# Fitting a nanobody loop to a strand and helix of a DUF4177 protein

This site on the DUF4177 domain-containing protein from Streptomycetaceae poses a mixed chemical problem. A strand offers backbone hydrogen bonds, a helix lies beside it, and aromatic and aliphatic side chains sit among acidic ones. A binder has to displace water from this surface while keeping its polar groups satisfied.

The target sequence is: MTWEQDHAVYRVYFWDTASNQSHEYQVSEADVDEVLDWTRREAESQGWTYTVYAQVSDEGRPGLVRLCGVMGDPFAA

The starting nanobody (VHH) is: EVQLVESGGGLVQPGGSLTLSCAASGSTLVVILMAWYRQAPGKKRELVAGIRNDGSTDYMDSVKGRFTISRDNAKNSVYLQMNSLRAEDTAVYYCTAEFRRIGSSMRVRYWGQGTLVTVSS

The two are predicted to dock like this:
Amino acid sequence: MTWEQDHAVYRVYFWDTASNQSHEYQVSEADVDEVLDWTRREAESQGWTYTVYAQVSDEGRPGLVRLCGVMGDPFAA
Amino acid sequence: EVQLVESGGGLVQPGGSLTLSCAASGSTLVVILMAWYRQAPGKKRELVAGIRNDGSTDYMDSVKGRFTISRDNAKNSVYLQMNSLRAEDTAVYYCTAEFRRIGSSMRVRYWGQGTLVTVSS
Repeated sequence: MTWEQDHAVYRVYFWDTASNQSHEYQVSEADVDEVLDWTRREAESQGWTYTVYAQVSDEGRPGLVRLCGVMGDPFAA
Repeated sequence: EVQLVESGGGLVQPGGSLTLSCAASGSTLVVILMAWYRQAPGKKRELVAGIRNDGSTDYMDSVKGRFTISRDNAKNSVYLQMNSLRAEDTAVYYCTAEFRRIGSSMRVRYWGQGTLVTVSS
């Protein structure tokens, strides 16, 4: 069985290493090119790094697929 | 960039009251929904109350009649008046805002850092 979803739900993290903070956003109702455009502009204007995931569900189990950006949590000791 | 600033948390005795406030900002984003969630240790984060731009509200059952959410659209601020507080209301309270990007259908939801509310005798 094949199914299609017109807009994915994205999870975007910004990593502010200067203040040791992260900012989590859920982004929806847009194609990935707009999500990436917004993410890069916000990150560049603030001097942050970022990670973008697509949210997925596998038989009701929530998951994240990393699309781009930093792997892992930069603040993990 | 988007910011949510929560305030008003603290220590309060059972039966007491607190007002939480949250201000949202973002020059390219329009706020369409603001809400409060809470998370107690060892529990899942749960919706407490929400308010839309049109003033419509939603509350979890256990807080109806005790909590009131209100909004100041001019300041993009939301308030949670918490009355008749109980020990089970102890949690970290998170402000959330859902935005729409100007000129787009893109929706963005952001979570605040949280403010601790402790209800103890």

Numbering runs sequentially along each chain and follows no antibody scheme. Every structure and binding effect here is computed, not measured. The nanobody engages mainly through CDR3. Each mutant is made from and compared with the baseline, the best design so far, which is initially the starting sequence. All replacements are in the binder.

## V108→I

V108 in CDR3 rests against target Y25, V27 and W38, between strand and helix. With isoleucine, predicted binding is essentially unchanged, and valine stays. I108 touches the same residues, so the extra carbon seems tolerated without adding anything.

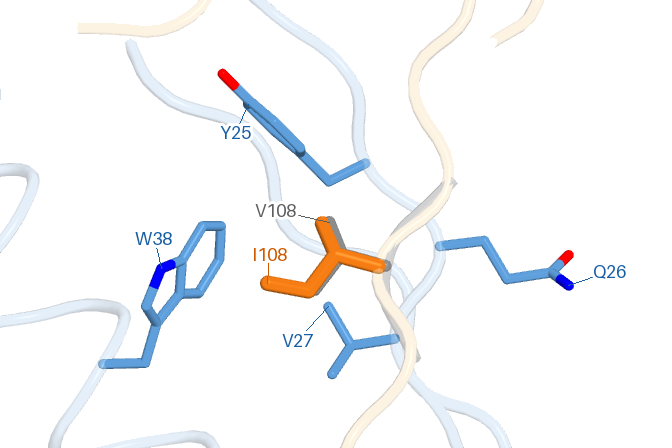
V108→I, with the old side chain in gray, the new one in orange, and target Y25, Q26, V27 and W38 in blue. Dashes in these pictures mark polar contacts in a single prediction; the text goes by what most predictions agree on, which may be fewer bonds.

## V108→S

Serine replaces the same valine against target Y25, V27 and W38. This mutant is a far poorer predicted binder. It cannot be placed reliably on the target, so its contacts are unknown, but a small hydroxyl side chain probably covers this nonpolar patch badly.

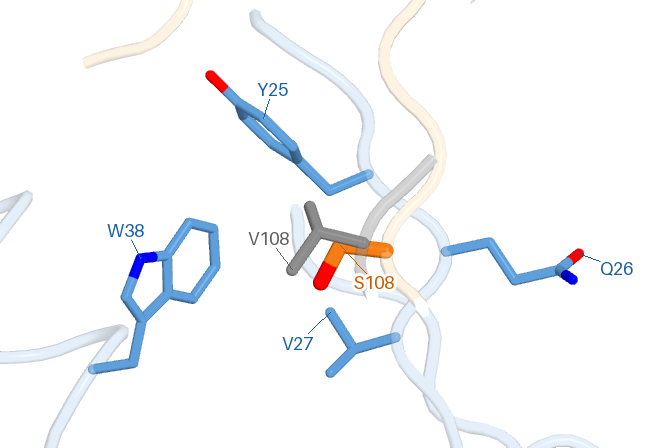
V108→S, overlaid on the earlier design's pose, with target Y25, Q26, V27 and W38.

## R109→M

R109 in CDR3 pairs its backbone with that of target Q26. Methionine makes a comparable predicted binder, and the baseline stands. The backbone bond survives, although binder E1 no longer rests against target Q46. The arginine's charge appears dispensable.

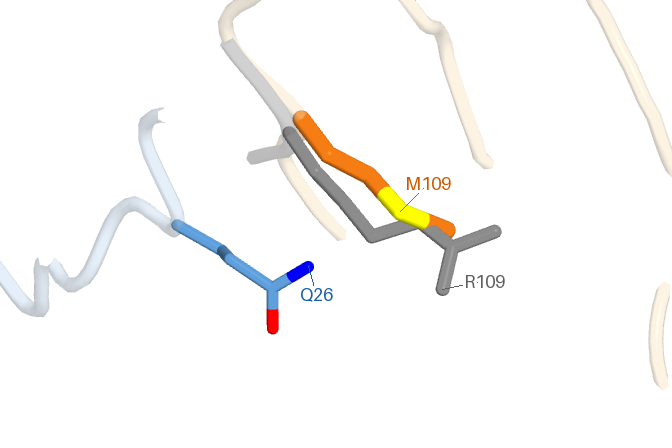
R109→M beside target Q26.

## S104→R and Y110→Q

Both replacements are in CDR3, where S104 hydrogen-bonds to target E34, and Y110 hydrogen-bonds to target H23 while lying against H23 and Y25. Together they give a much poorer predicted binder.

R104 forms a salt bridge with target E34, Q110 touches and hydrogen-bonds to target Y25, and binder W111 engages target E24. However, the contacts with target H23 vanish, binder V2 leaves target Y25, and binder R101 loses its bridge to target D37. Losing the aromatic ring may be costly, but this mutant cannot apportion the blame.

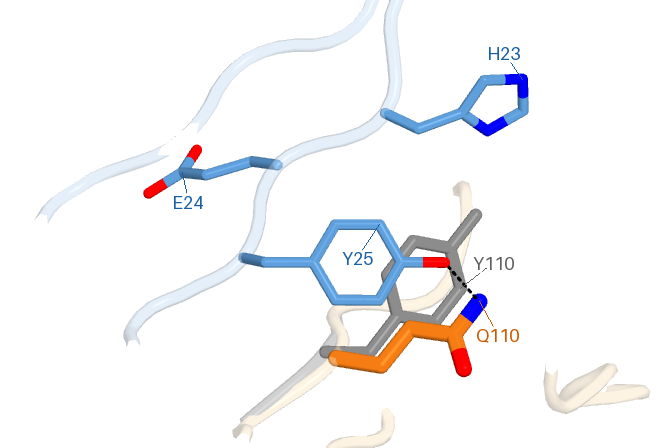
Y110→Q with target H23, E24 and Y25.

## R107→L

R107 in CDR3 makes a backbone hydrogen bond with target S28 and lies against target E29. The leucine mutant is a better predicted binder and becomes the baseline.

L107 keeps both interactions. In the binder framework, R45 gains a salt bridge to target E24, and W111 gains packing and a backbone bond with it. Meanwhile binder E1, V2 and V108 lose packing against target Q46, Y25 and V27, respectively. Leucine may let the nanobody settle differently along the strand, extending the backbone pairing.

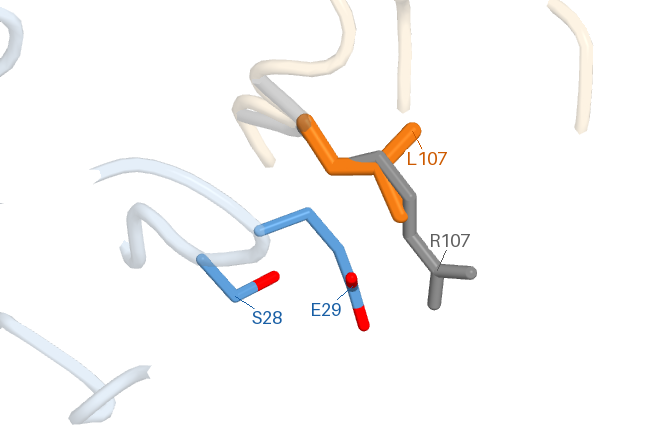
R107→L with target S28 and E29.

## R100→H and R109→Q

R100 in CDR3 has no persistent partner on the target, while R109 bonds to the backbone of target Q26. Replacing both yields a better predicted binder, and the pair is carried forward.

H100 also lacks a steady partner, and Q109 keeps the backbone bond. The only new feature, binder R45 approaching the similarly charged target R11, should if anything repel. The contacts do not explain the gain.

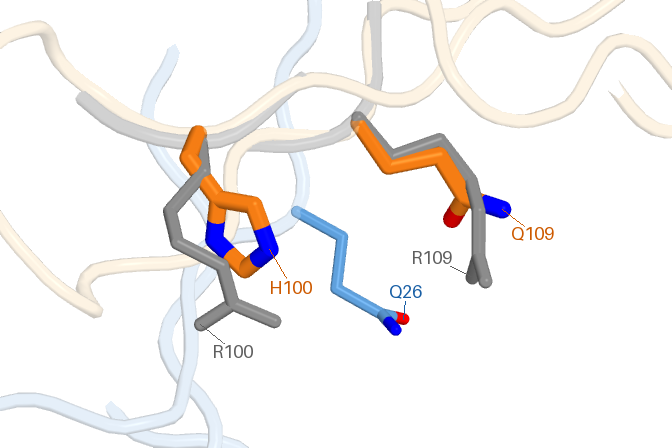
R109→Q and R100→H, shown with target Q26.

## M106→Y

M106 in CDR3 nestles among target V27, A30, E34, V35 and W38. Tyrosine here makes a far poorer predicted binder, with no dependable bound arrangement. A rigid ring with a polar tip probably cannot fit the space that flexible methionine fills.

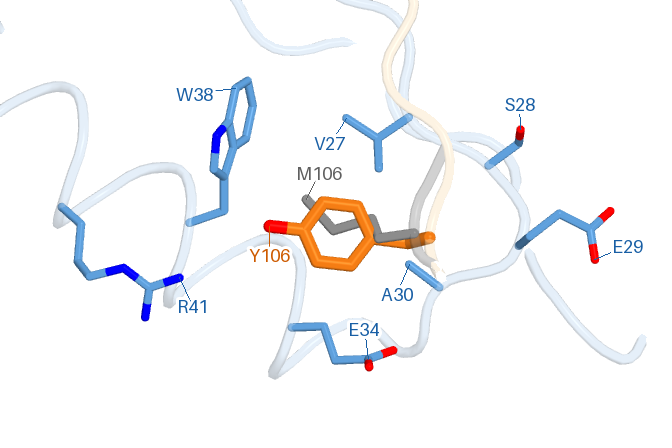
M106→Y, overlaid on the earlier design's pose, with target residues including V27, A30, E34 and W38.

## L107→N

Asparagine replaces the leucine that bonds to the backbone of target S28 and touches E29. The result is a poorer predicted binder. Both local contacts persist and binder V108 regains target V27, but binder K44 loses a hydrogen bond to the backbone of target G60, and binder E1 nears the acidic target E42. The position may prefer a nonpolar side chain.

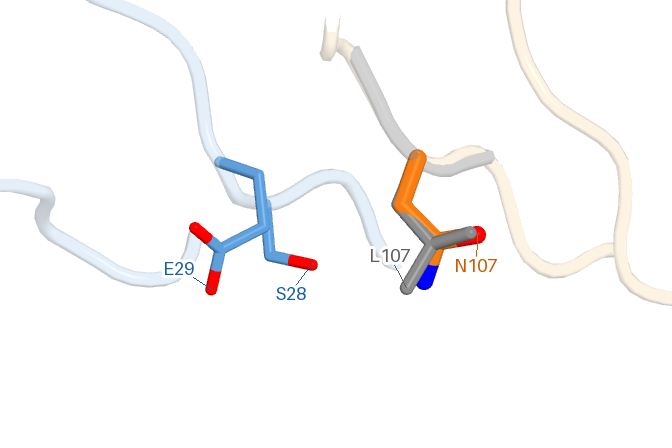
L107→N with target S28 and E29.

## R101→M

R101 in CDR3 faces the target helix, forming salt bridges with E34 and D37 and leaning on W38, close to the positive R41. With methionine, the design is a poorer predicted binder. M101 retains only target W38, and binder K44 loses its bond to target G60. The salt bridges apparently outweigh any repulsion from target R41.

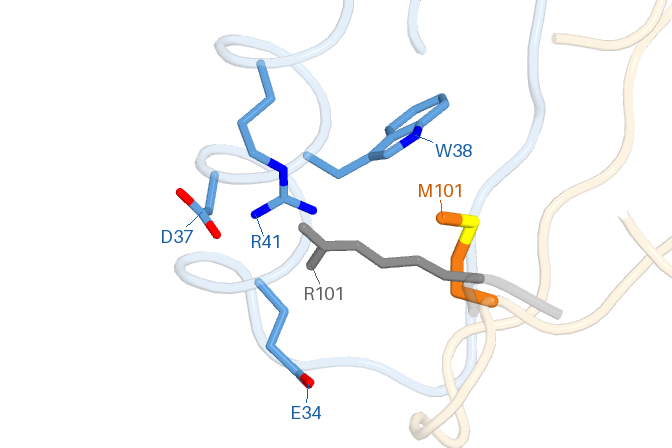
R101→M with target E34, D37, W38 and R41.

## V108→L

In the current baseline, V108 touches target Y25 and W38 but no longer V27. Leucine produces a better predicted binder and is adopted. L108 reaches all of them, although the bond from binder K44 to target G60 goes. Leucine branches farther from the backbone than valine or isoleucine, which may suit this patch, though isoleucine was tried on an earlier baseline.

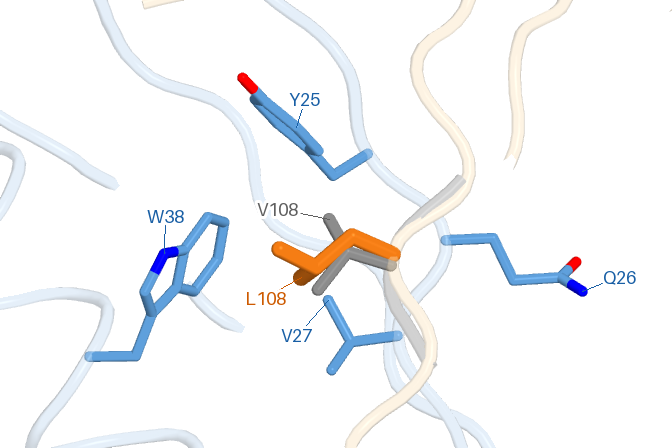
V108→L with target Y25, Q26, V27 and W38.

## Q109→H

Q109 holds target Q26 through the backbone alone. The histidine mutant is a poorer predicted binder. H109 keeps that bond and adds packing against Q26, and binder R45 moves away from target R11, but binder R101 loses its bridges to target E34 and D37. The ring may shift the loop at the expense of the helix contacts.

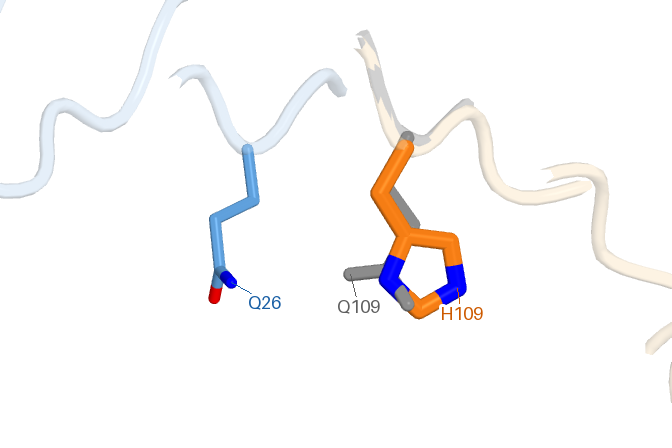
Q109→H beside target Q26.

## L108→F and Y110→S

L108 covers target Y25, V27 and W38, while Y110 engages target H23 and Y25. This double mutant is a far poorer predicted binder.

F108 keeps the same neighbors, but S110 merely grazes target E24. Binder R45 and R101 lose their bridges to target E24 and E34, respectively, while the backbone of binder V2 gains a bond to target Y25. Both mutants lacking Y110 fare very badly, which implicates the tyrosine, although neither isolates it and phenylalanine's bulk could contribute.

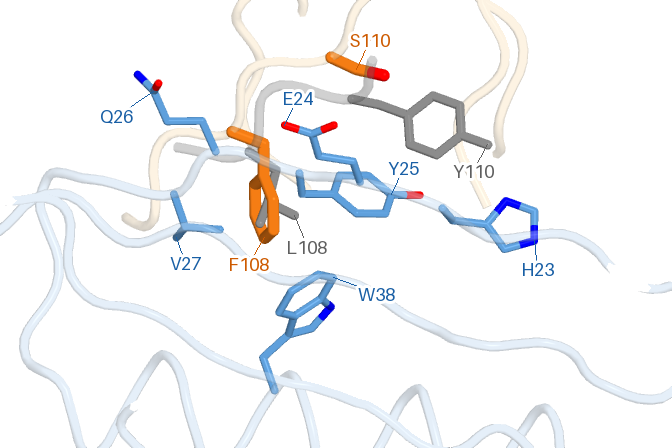
L108→F and Y110→S with target H23 through V27 and W38.

## R101→F and L107→Q

R101 bridges target E34 and D37 and touches W38, while L107 lies along target S28 and E29. Changing both gives a poorer predicted binder. F101 keeps target W38 without the salt bridges, Q107 preserves leucine's contacts, and binder F99 picks up target Y25. The lost charge is a plausible cost, as with R101→M, but glutamine may share responsibility.

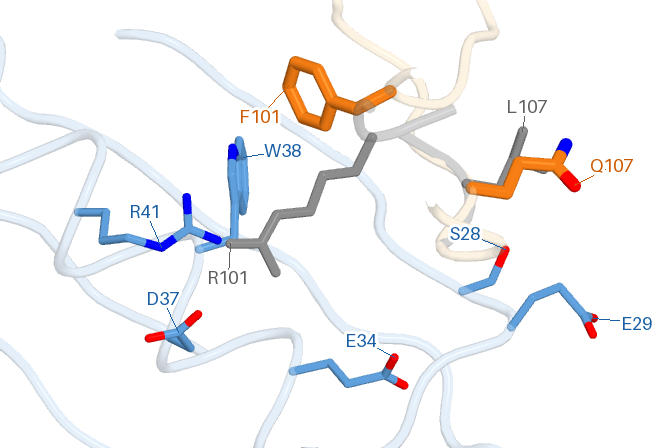
L107→Q and R101→F with target S28, E29, E34, D37, W38 and R41.

## T57→I and L107→K

T57 in CDR2 makes no lasting contact with the target, whereas L107 meets target S28 and E29. The combination is a poorer predicted binder.

I57 remains unengaged, and K107 keeps the local contacts without forming a salt bridge to target E29. Binder S105 gains a bond to that residue's backbone, but binder R101 loses target D37 and binder L108 loses target Y25. Its location makes lysine the likelier cause.

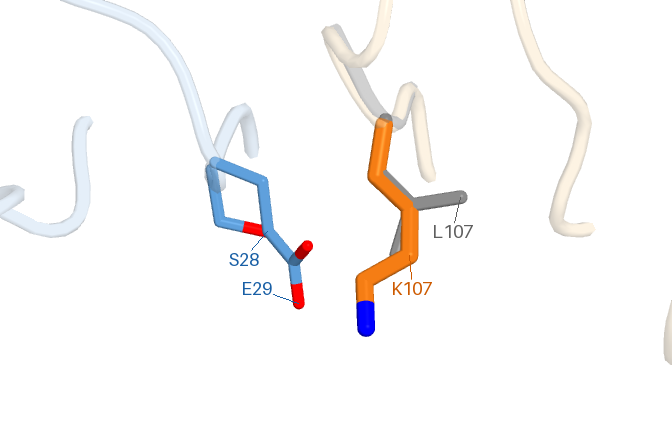
L107→K with target S28 and E29.

## Q109→R

This replacement restores arginine where Q109 pairs with the backbone of target Q26. The mutant is neither a better nor a poorer predicted binder, so glutamine stays. R109 adds packing and a hydrogen bond to target Q26, and binder S105 bonds to the backbone of target E29, all without evident benefit. This hints that R100→H drove the earlier paired gain, though the baseline has since changed.

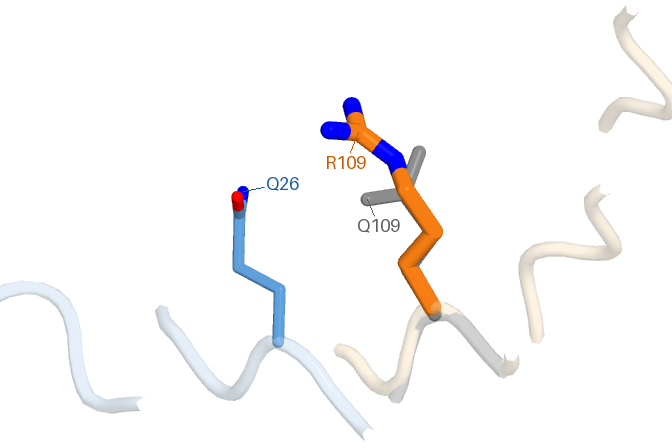
Q109→R beside target Q26.

## T57→I

Here T57, with no regular target partner, is replaced alone. Predicted binding stays about level, and threonine is retained. I57 finds no partner either, which points to lysine as the liability in the T57→I and L107→K pair.

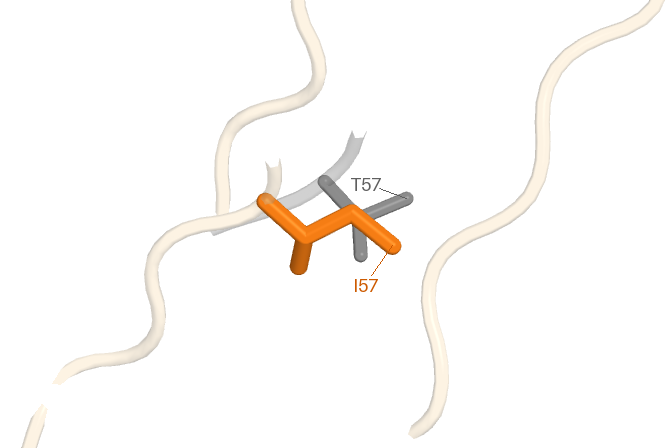
T57→I, with no target residue near enough to draw.

## L108→S

Serine replaces the leucine spanning target Y25, V27 and W38. A far poorer predicted binder results, with no trustworthy placement on the target. As with V108→S, the likely cause is lost hydrophobic bulk.

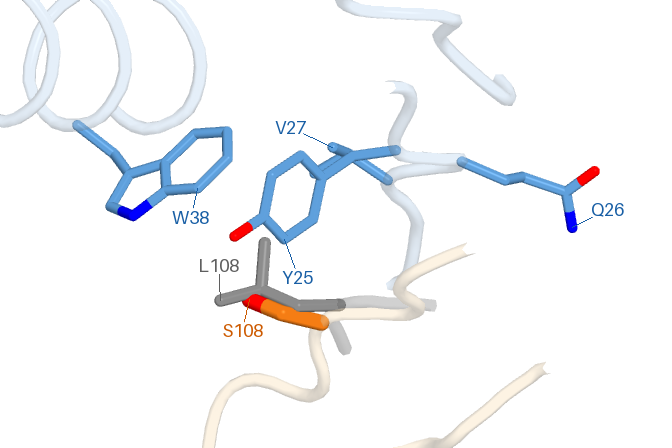
L108→S, overlaid on the earlier design's pose, with target Y25, Q26, V27 and W38.

## S104→R

S104 hydrogen-bonds to target E34. Arginine alone at this position makes a poorer predicted binder. R104 holds no stable contact, and binder R101 loses its bridges to target E34 and D37. Both mutants carrying R104 disturb R101, so a second long cation may crowd this part of the helix.

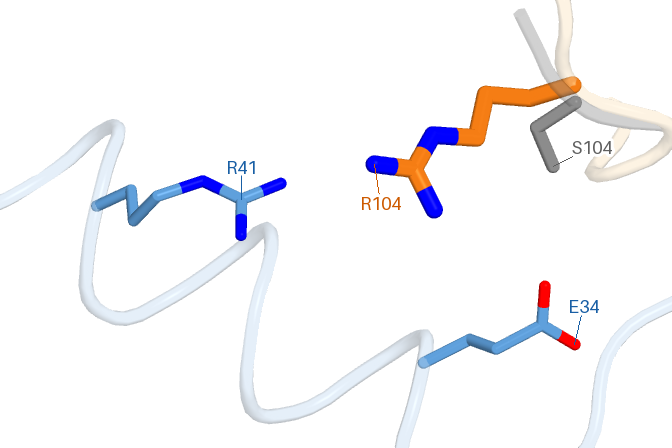
S104→R with target E34 and R41.

## L107→K

Lysine alone replaces the leucine beside target S28 and E29. This mutant is a poorer predicted binder. The local contacts remain, binder S105 bonds to the backbone of target E29, and binder K44 touches target P62. Again, though, R101 loses target D37 and L108 loses target Y25. Lysine thus suffices for the decline seen with T57→I, perhaps by unsettling the rest of the loop.

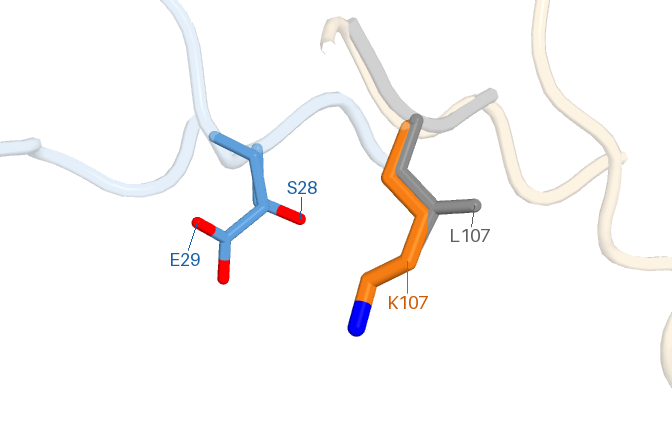
L107→K beside target S28 and E29.

## What this target wants from a binder

The best design carries R100→H, R107→L, V108→L and R109→Q, and is a far better predicted binder than the start, with a confidently modelled interface.

Its sequence is: EVQLVESGGGLVQPGGSLTLSCAASGSTLVVILMAWYRQAPGKKRELVAGIRNDGSTDYMDSVKGRFTISRDNAKNSVYLQMNSLRAEDTAVYYCTAEFHRIGSSMLLQYWGQGTLVTVSS

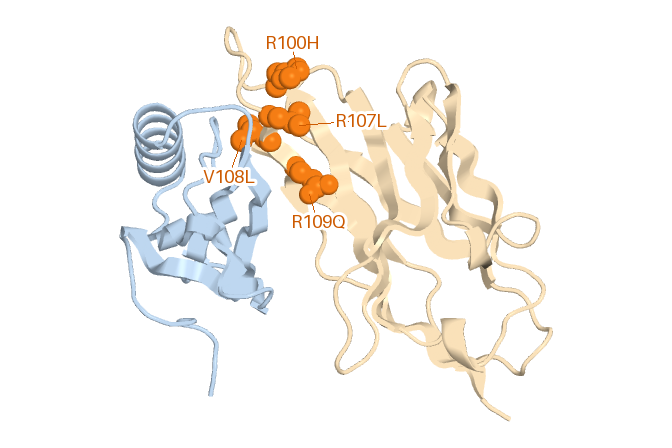
The final complex, with the target in pale blue, the binder in pale orange, and side chains that differ from the start as orange spheres.

The predictions favor a binder that pairs backbones with the target strand, joining binder L107, Q109 and W111 to target S28, Q26 and E24. Between strand and helix they favor aliphatic side chains, with flexible methionine at 106 and leucine at 108. Leucine is also the best residue tried at 107, despite the acidic target E29 beside it.

Around this core, the models favor arginine at 101 for target E34 and D37, a small hydrogen-bonding serine at 104, and probably tyrosine at 110 for target H23 and Y25. Binder R45 adds a salt bridge to target E24. Position 109 accepts flexible glutamine, arginine or methionine, while any benefit of H100 remains unexplained.

The predictions argue against tyrosine at 106, serine at 108, asparagine or lysine at 107, histidine at 109, arginine at 104, and removing the charge at 101. Although the site is acidic, they reward positive charge only where it is well placed.